# Fitting an antibody to single-stranded DNA-binding protein

This site on single-stranded DNA-binding protein poses a mixed chemical problem. Exposed hydrophobic side chains lie among arginines, polar loops and open stretches of strand backbone. A binder has to cover the greasy parts while compensating polar groups for the water they lose.

The target sequence: MNLNKAILVGRLTQDPQSRSLPSGQSVVSFGLATGRFYTDKNGEKKQQTEFHNIVMFGKLAEIASQYLTKGSLALIEGRLQTRSWQDSSGNQRWRTEIIAERLQLGPKSAGKVTPATASEQKSPKEEIPIIEEKEIDVKDIPF

The starting antibody Fv: VH: QVQLVQSGAEVKKPGSSVKVSCKASGGTFTDYSDHWVRQAPGQGLEWIGRIANSDGYTNYNQKFKGRATITADKSTSTAYMELSSLRSEDTAVYYCARDDELLFGNLFYWGQGTLVTVSS VL: QIQLTQSPSSLSASVGDRVTITCSASSSVSVVYWYQQKPGKAPKAWIYYSNTADSGVPSRFSGSGSGTDYTLTISSLQPEDFATYYCQQDYRGLTTFGGGTKVEIK

A model of the two together, with the target as the first chain:
Amino acid sequence: MNLNKAILVGRLTQDPQSRSLPSGQSVVSFGLATGRFYTDKNGEKKQQTEFHNIVMFGKLAEIASQYLTKGSLALIEGRLQTRSWQDSSGNQRWRTEIIAERLQLGPKSAGKVTPATASEQKSPKEEIPIIEEKEIDVKDIPF
Amino acid sequence: QVQLVQSGAEVKKPGSSVKVSCKASGGTFTDYSDHWVRQAPGQGLEWIGRIANSDGYTNYNQKFKGRATITADKSTSTAYMELSSLRSEDTAVYYCARDDELLFGNLFYWGQGTLVTVSS
Amino acid sequence: QIQLTQSPSSLSASVGDRVTITCSASSSVSVVYWYQQKPGKAPKAWIYYSNTADSGVPSRFSGSGSGTDYTLTISSLQPEDFATYYCQQDYRGLTTFGGGTKVEIK
Repeated sequence: MNLNKAILVGRLTQDPQSRSLPSGQSVVSFGLATGRFYTDKNGEKKQQTEFHNIVMFGKLAEIASQYLTKGSLALIEGRLQTRSWQDSSGNQRWRTEIIAERLQLGPKSAGKVTPATASEQKSPKEEIPIIEEKEIDVKDIPF
Repeated sequence: QVQLVQSGAEVKKPGSSVKVSCKASGGTFTDYSDHWVRQAPGQGLEWIGRIANSDGYTNYNQKFKGRATITADKSTSTAYMELSSLRSEDTAVYYCARDDELLFGNLFYWGQGTLVTVSS
Repeated sequence: QIQLTQSPSSLSASVGDRVTITCSASSSVSVVYWYQQKPGKAPKAWIYYSNTADSGVPSRFSGSGSGTDYTLTISSLQPEDFATYYCQQDYRGLTTFGGGTKVEIK
């Protein structure tokens, strides 16, 4: 029995970096920050942040490039892959990436502008759309 | 749009050296690593080595260590592979291929190949 | 140092046949990549990250596997699929190719 799954909700640490491959396939990469809050033994509230590397292909990549920016909230489901190489100083390096299989866009908290300052929001709890690799047309994604 | 154009075919004598060039256009040269792969007639692909264009770091197939030298010139967007002490078994098509640092390990871009013939 | 052994080294098949090509690594690898090469041409990236097909690769091609054992499957062979297929891996900056599998028309 084998399972390789990561499920993360967090905020982008940078705008997606995108490329087009010779075939025309889209690829994006970005960082995702997840937070953990806890109370230590002295009763003080603390925060721990973890950073994750996300890679997306195809339709997910197109959607991410079009709709996500630094600070955007997203849910990512994917599989873990660890790559290794030797850098220019001879040091061994590793990079663990999440190869995304599903993307859910968070509320429009990515924007610096708050249209809700027009004082009329539809709902701060807008349903987060689920987008699977190559299953959803970008036209069907709610904002 | 990265394109790789290699230098023309060469005929060499045993004991000599050959230097093949690979000129890139498109993309930012330092975002990629350039690999060299050869294919003898009727045979499979054989990796020679690579250079990271960002800092010049190289890795070589142990089989070619001491004979192969891979370099890059950022100012001309050109990678080079020099193979010394040539033998008849070095007759092959030599390809440059490029991986993208976002997709480390994938050789998505290939040059057209350079035939090197080693004969007396 | 990781060696990749492809099997079979060649095969003959008819249009419509299901074809399976294996790639076995001498020690565990995280992913393999697959290339298609036609005679006289440079290889083309075909499957990456073990199971992600490049754009334009027909849906009849699929990749699978983990650890030391990987496969490339063609569910219904077509005339344009007759080519040589290579697997490849990269570990610590050292790249290895499999020996190739030539797929020929019967």

All structures here are computed models, and every outcome is a prediction drawn from them rather than a measurement. Residues are numbered sequentially along each chain.

## The light-chain loops and heavy-chain CDR-H3

Is binding lost with light-chain S30E? No, it is predicted to improve, and this variant becomes the running best. In CDR-L1, Ser30 hydrogen-bonds to the backbone of target Thr82. Glutamate lies along target Thr82, Arg83 and Ser84, bonding to both the backbone and side chain of Ser84, while its own backbone bonds to target Gln81. Its longer reach and hydrogen-bond acceptors probably suit this strand.

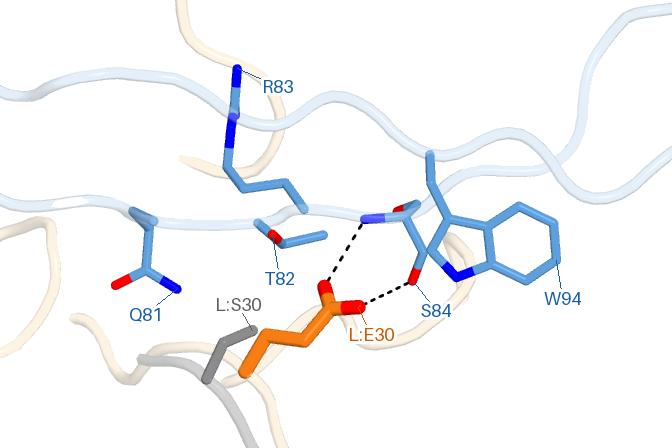
Light-chain S30E, with the old side chain in gray, the new in orange, and target residues including Gln81 through Ser84 in blue. These views use one predicted model apiece and draw its polar contacts as dashes; the description keeps to bonds found in a majority of the models.

What is the net effect of combining heavy-chain L102M and F108P with light-chain E30S? A large predicted loss. The original residues touch target Gln17 and Arg19, Leu21, and the Ser84 strand, respectively. The variant cannot be placed reliably on the target, so contacts cannot apportion the blame.

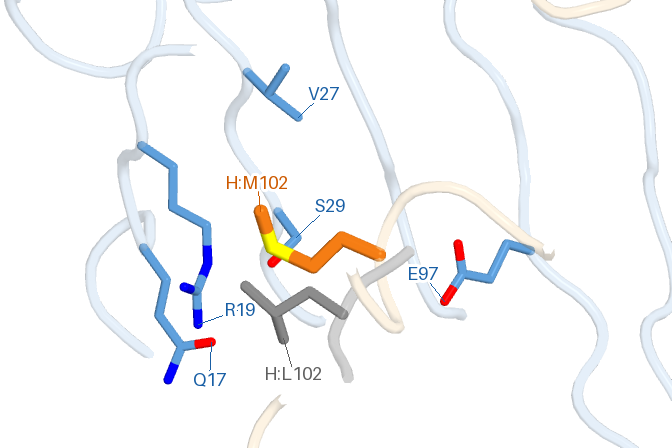
Heavy-chain L102M beside target Gln17, Arg19, Val27 and Ser29.

Would heavy-chain F108Y be preferred over the running best? No, it is expected to bind less well. Phe108, in CDR-H3, rests against target Leu21. Tyrosine keeps that contact, reaches target Pro22 and hydrogen-bonds to Ser23, so the contacts leave the decline unexplained.

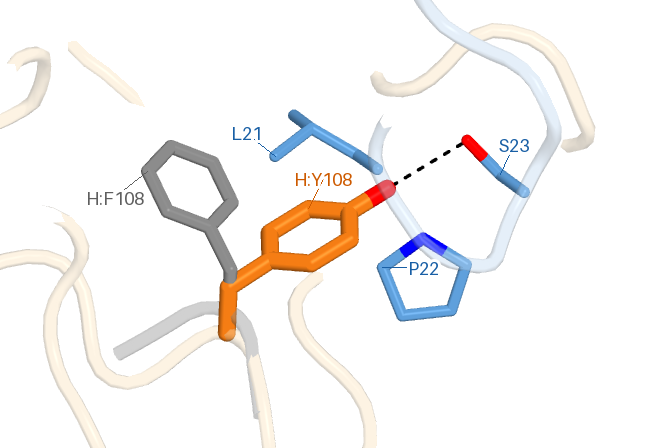
Heavy-chain F108Y beside target Leu21, Pro22 and Ser23.

Does light-chain T52I improve binding, or is it a liability? It improves predicted binding and is carried forward. Thr52, in CDR-L2, touches target Phe57 and hydrogen-bonds to Arg79. Isoleucine gives up the bond but stays against the ring, suggesting that nonpolar packing is worth more here.

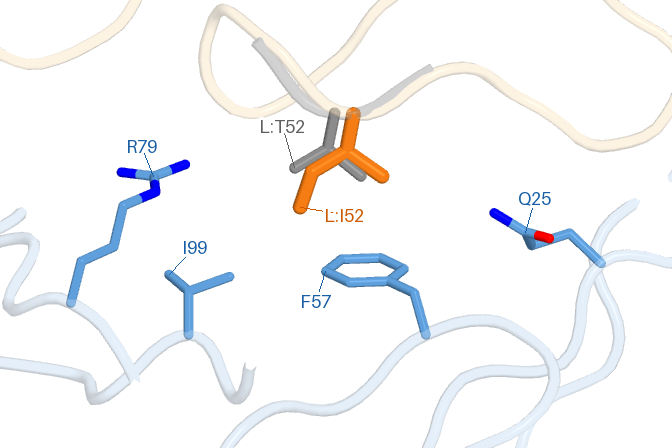
Light-chain T52I beside target Phe57, Arg79 and Ile99.

## Around target Arg19 and Ser88

Is binding lost with heavy-chain D31W, Y57F and G105E together? Yes, modelled binding falls sharply. In CDR-H1, Trp31 replaces a salt bridge to target Arg19 with packing. In CDR-H2, Phe57 stays against target Asp87 and Ser88 but loses tyrosine's bond to the Asp87 backbone. Heavy-chain Glu105 only grazes target Arg83, where glycine had no lasting contact. The missing salt bridge is a plausible cause, though it is not isolated.

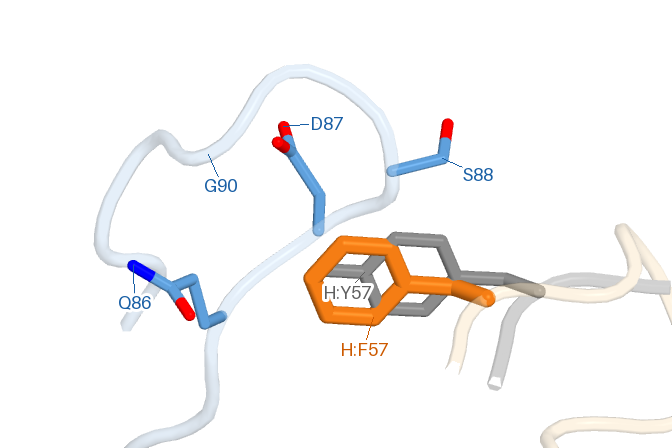
Heavy-chain Y57F beside target Gln86, Asp87 and Ser88.

What does heavy-chain D55T do to binding overall? The prediction shows no net effect, so aspartate stays. Asp55 skims target Ser88, whereas threonine packs against it and bonds to its backbone. Meanwhile, heavy-chain Tyr57 shifts its packing from target Asp87 and Ser88 to Ser89, perhaps cancelling the benefit.

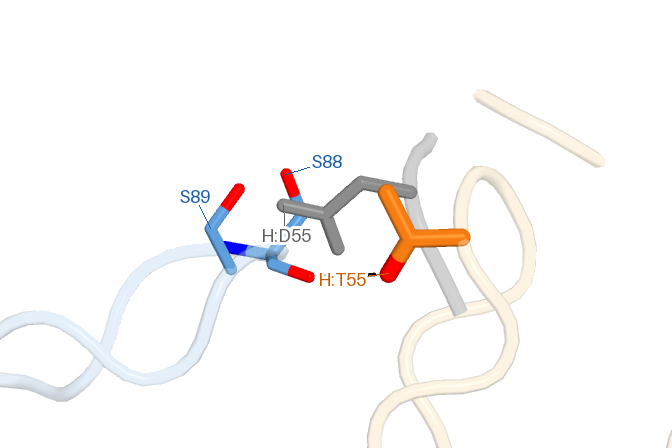
Heavy-chain D55T beside target Ser88 and Ser89.

Would a variant with heavy-chain Y57V and L102F plus light-chain E30R be preferred? No, the running best is predicted to bind far better. The original residues meet target Asp87 and Ser88, Gln17 and Ser29, and the Ser84 strand, respectively. An arginine near target Arg83 might be repelled, but with several substitutions and no trustworthy model of the complex, that is conjecture.

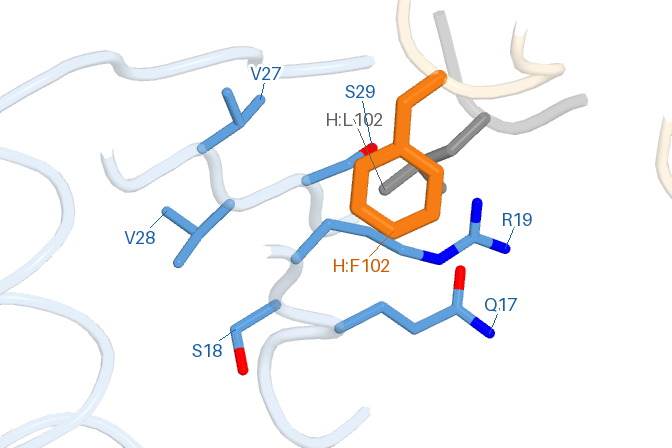
Heavy-chain L102F beside target Gln17, Arg19, Val27 and Ser29.

Does heavy-chain L102M alone help or hurt? Neither: computed binding is about the same, and leucine stays. Leu102, in CDR-H3, touches target Gln17 and Ser29, and methionine adds Arg19 and Val27. This surface seems to accept either hydrophobic side chain without rewarding the extra reach.

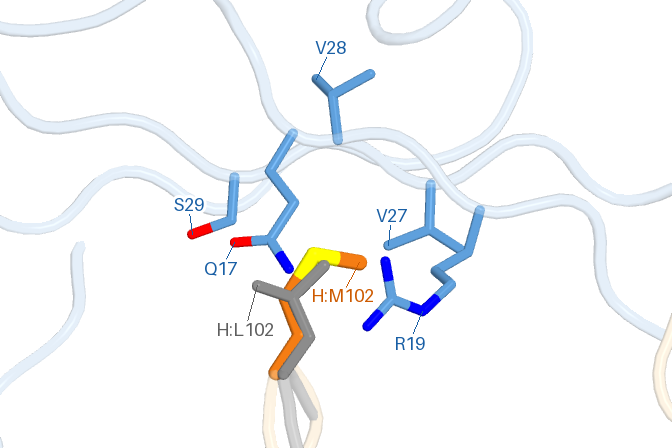
Heavy-chain L102M with target Gln17, Arg19 and Val27 through Ser29.

## Light-chain positions 30 and 52

Is binding lost with light-chain E30Q? Yes, predicted binding drops steeply. Glutamine retains the backbone bond to target Gln81 and the contact with Thr82, but loses the packing against Arg83 and all hold on Ser84. Since the side chains are similar in size, the carboxylate probably matters, both as a hydrogen-bond acceptor and as a negative charge near target Arg83.

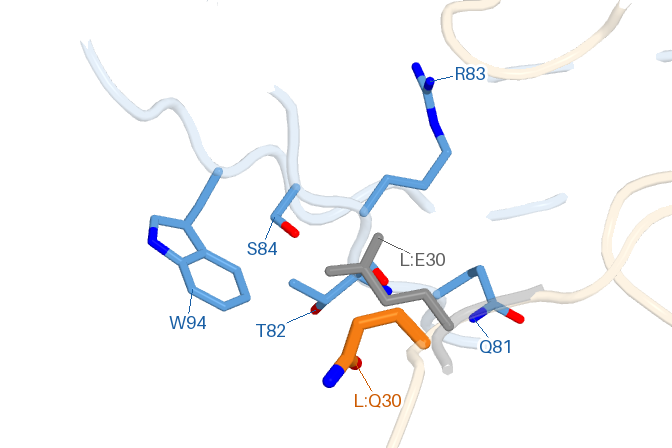
Light-chain E30Q beside target Gln81 through Ser84.

What is the net effect of light-chain I52W? A large loss in predicted binding. Isoleucine sits against target Phe57, while the tryptophan variant finds no convincing binding arrangement. The indole may be too bulky, although there are no dependable contacts to confirm it.

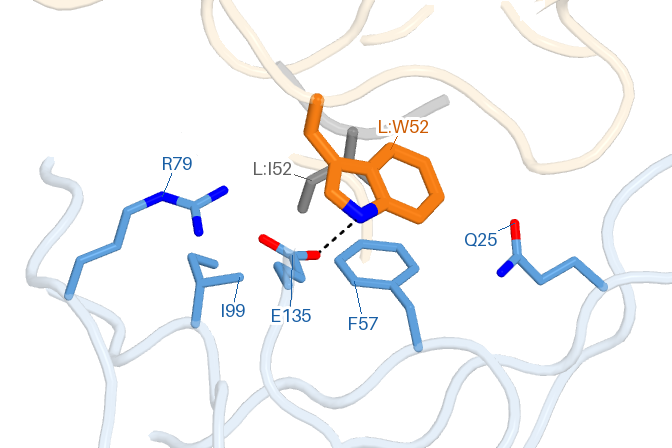
Light-chain I52W beside target Gln25, Phe57, Arg79 and Ile99.

Would the light-chain reversion E30S engage the target better? No, the prediction strongly favors the running best. Serine returns to bonding with the target Thr82 backbone and lets go of Ser84, while light-chain Tyr49 loses contact with target Arg83. This reversion could therefore account for much of the loss in the earlier triple variant that contains it.

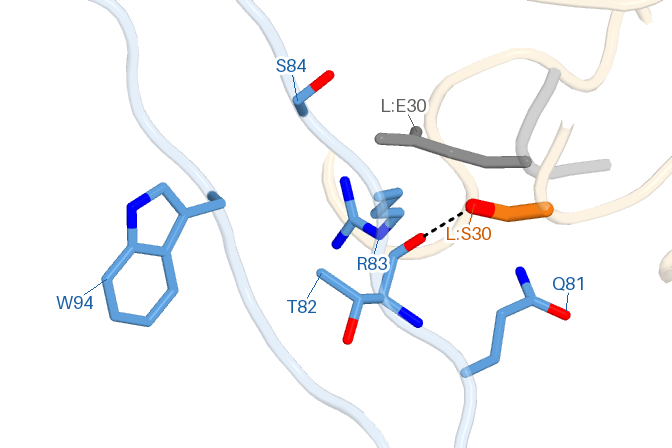
Light-chain E30S with target Gln81 through Ser84 and Trp94.

## Target Leu21, Pro22 and the polar periphery

Is heavy-chain F108Y an asset or a liability now that light-chain Ile52 is present? It remains a predicted liability. Here phenylalanine covers target Leu21 and Pro22, while tyrosine touches only Leu21. Because tyrosine also fares worse when it gains contacts, the cost of stripping water from its hydroxyl may be the common factor.

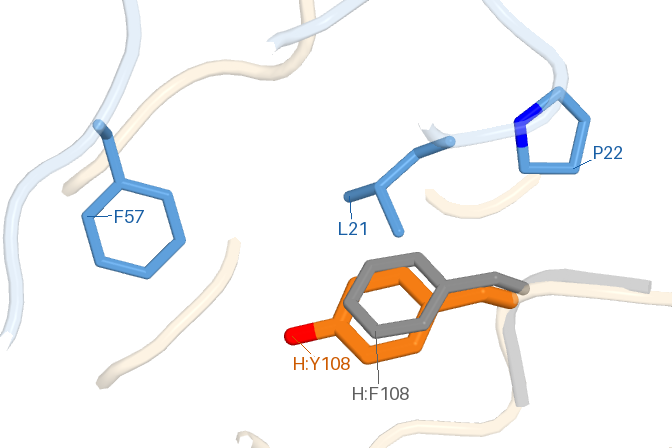
Heavy-chain F108Y beside target Leu21, Pro22 and Phe57.

Is binding lost with heavy-chain F108W? Yes, it declines in the model. Tryptophan keeps target Leu21 but loses Pro22, and light-chain Ser55 no longer packs against target Ser23. The larger ring seems to fit this loop less well.

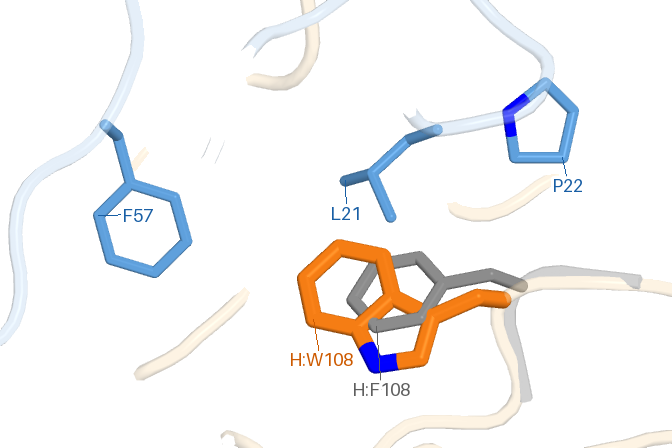
Heavy-chain F108W beside target Leu21, Pro22 and Phe57.

What is the net result of heavy-chain F108L? A large computed loss, even though leucine still touches target Leu21 and Pro22. Elsewhere, some hydrogen bonds appear, but light-chain Tyr48 loses target Gln25 and Phe57, and heavy-chain Leu102 loses target Gln17. The phenyl ring may help position the surrounding interface.

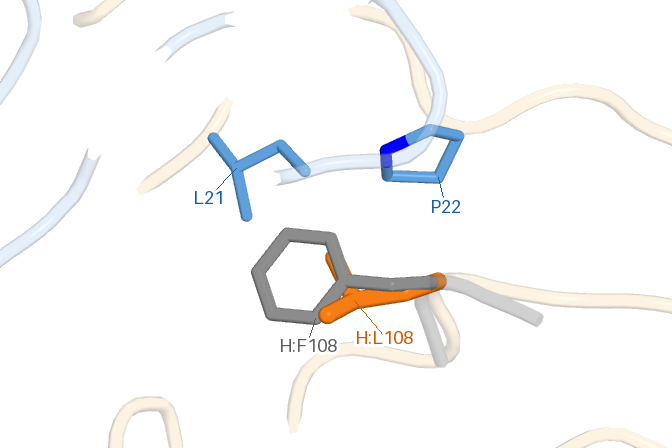
Heavy-chain F108L beside target Leu21 and Pro22.

Would heavy-chain Y57T and E101Q with light-chain N51D be preferred? Yes, this variant is predicted to bind better and becomes the running best. Heavy-chain Thr57 keeps target Ser88 but gives up Asp87, and heavy-chain Gln101 drops a glancing contact with target Arg95. Light-chain Asp51 turns a hydrogen bond with target Arg79 into a salt bridge. That charge pairing is an attractive explanation, but the gain can only be assigned to the three substitutions together.

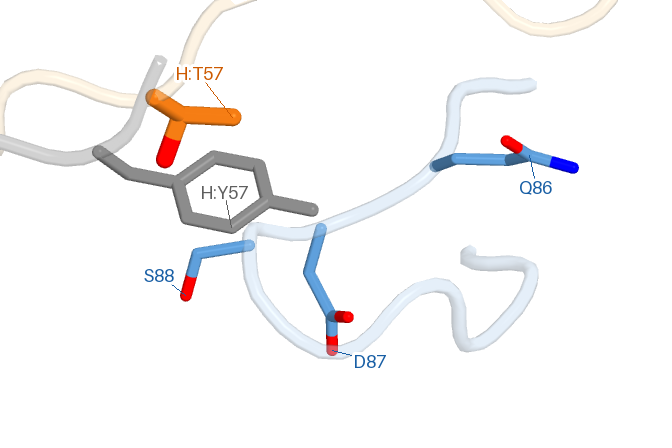
Heavy-chain Y57T beside target Gln86, Asp87 and Ser88.

Does heavy-chain F108N improve binding or weaken it? It weakens predicted binding, so phenylalanine stays. Asparagine touches target Leu21 but misses Pro22, and light-chain Tyr48 loses its bond to target Gln25. A small polar amide is probably a poor cover for this nonpolar patch.

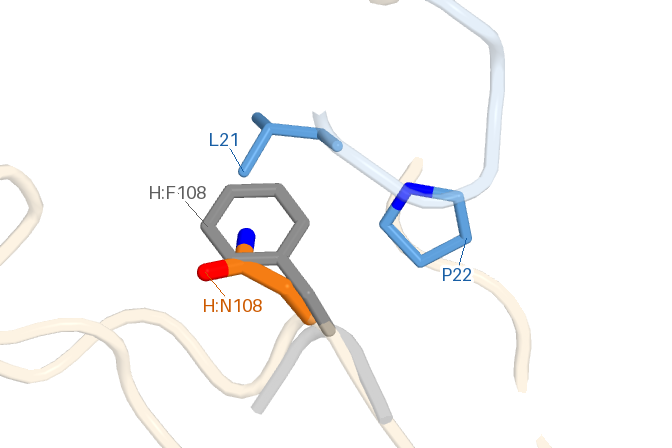
Heavy-chain F108N beside target Leu21 and Pro22.

## The interface as a whole

The best design carries light-chain S30E, N51D and T52I with heavy-chain Y57T and E101Q. It is predicted to bind far better than the starting antibody, with moderate confidence in the modelled interface.

Its sequence: VH: QVQLVQSGAEVKKPGSSVKVSCKASGGTFTDYSDHWVRQAPGQGLEWIGRIANSDGTTNYNQKFKGRATITADKSTSTAYMELSSLRSEDTAVYYCARDDQLLFGNLFYWGQGTLVTVSS VL: QIQLTQSPSSLSASVGDRVTITCSASSSVEVVYWYQQKPGKAPKAWIYYSDIADSGVPSRFSGSGSGTDYTLTISSLQPEDFATYYCQQDYRGLTTFGGGTKVEIK

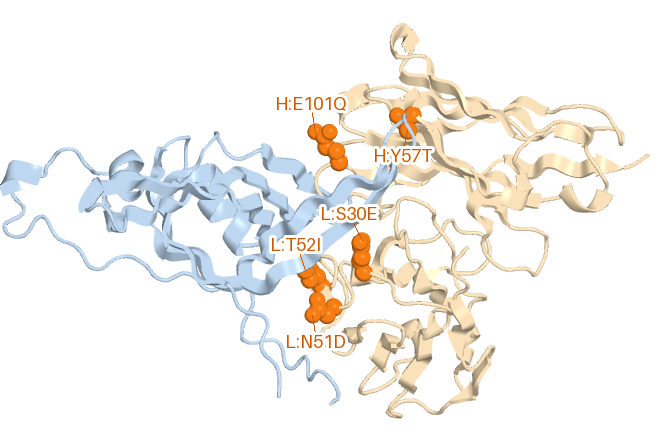
The final complex, with the target in pale blue, the binder in pale orange, and side chains that differ from the start as orange spheres.

The predictions favor a hydrophobic center with closely fitted side chains. Heavy-chain Phe108 suits target Leu21 and Pro22 better than tyrosine, tryptophan, leucine or asparagine. Against target Phe57, light-chain position 52 favors isoleucine over threonine and especially tryptophan. Heavy-chain Leu103 and light-chain Tyr48 and Tyr49 also meet that ring, though they are untested.

Around this center, the favored design places carboxylates: light-chain Glu30 at target Ser84, light-chain Asp51 at target Arg79, and heavy-chain Asp31 and Asp100 at target Arg19. Of these, only Glu30 is supported by single substitutions. Heavy-chain positions 55 and 102 allow some latitude, accepting threonine and methionine, respectively. Above all, the predictions argue against removing the light-chain Glu30 carboxylate, crowding light-chain position 52, or replacing heavy-chain Phe108.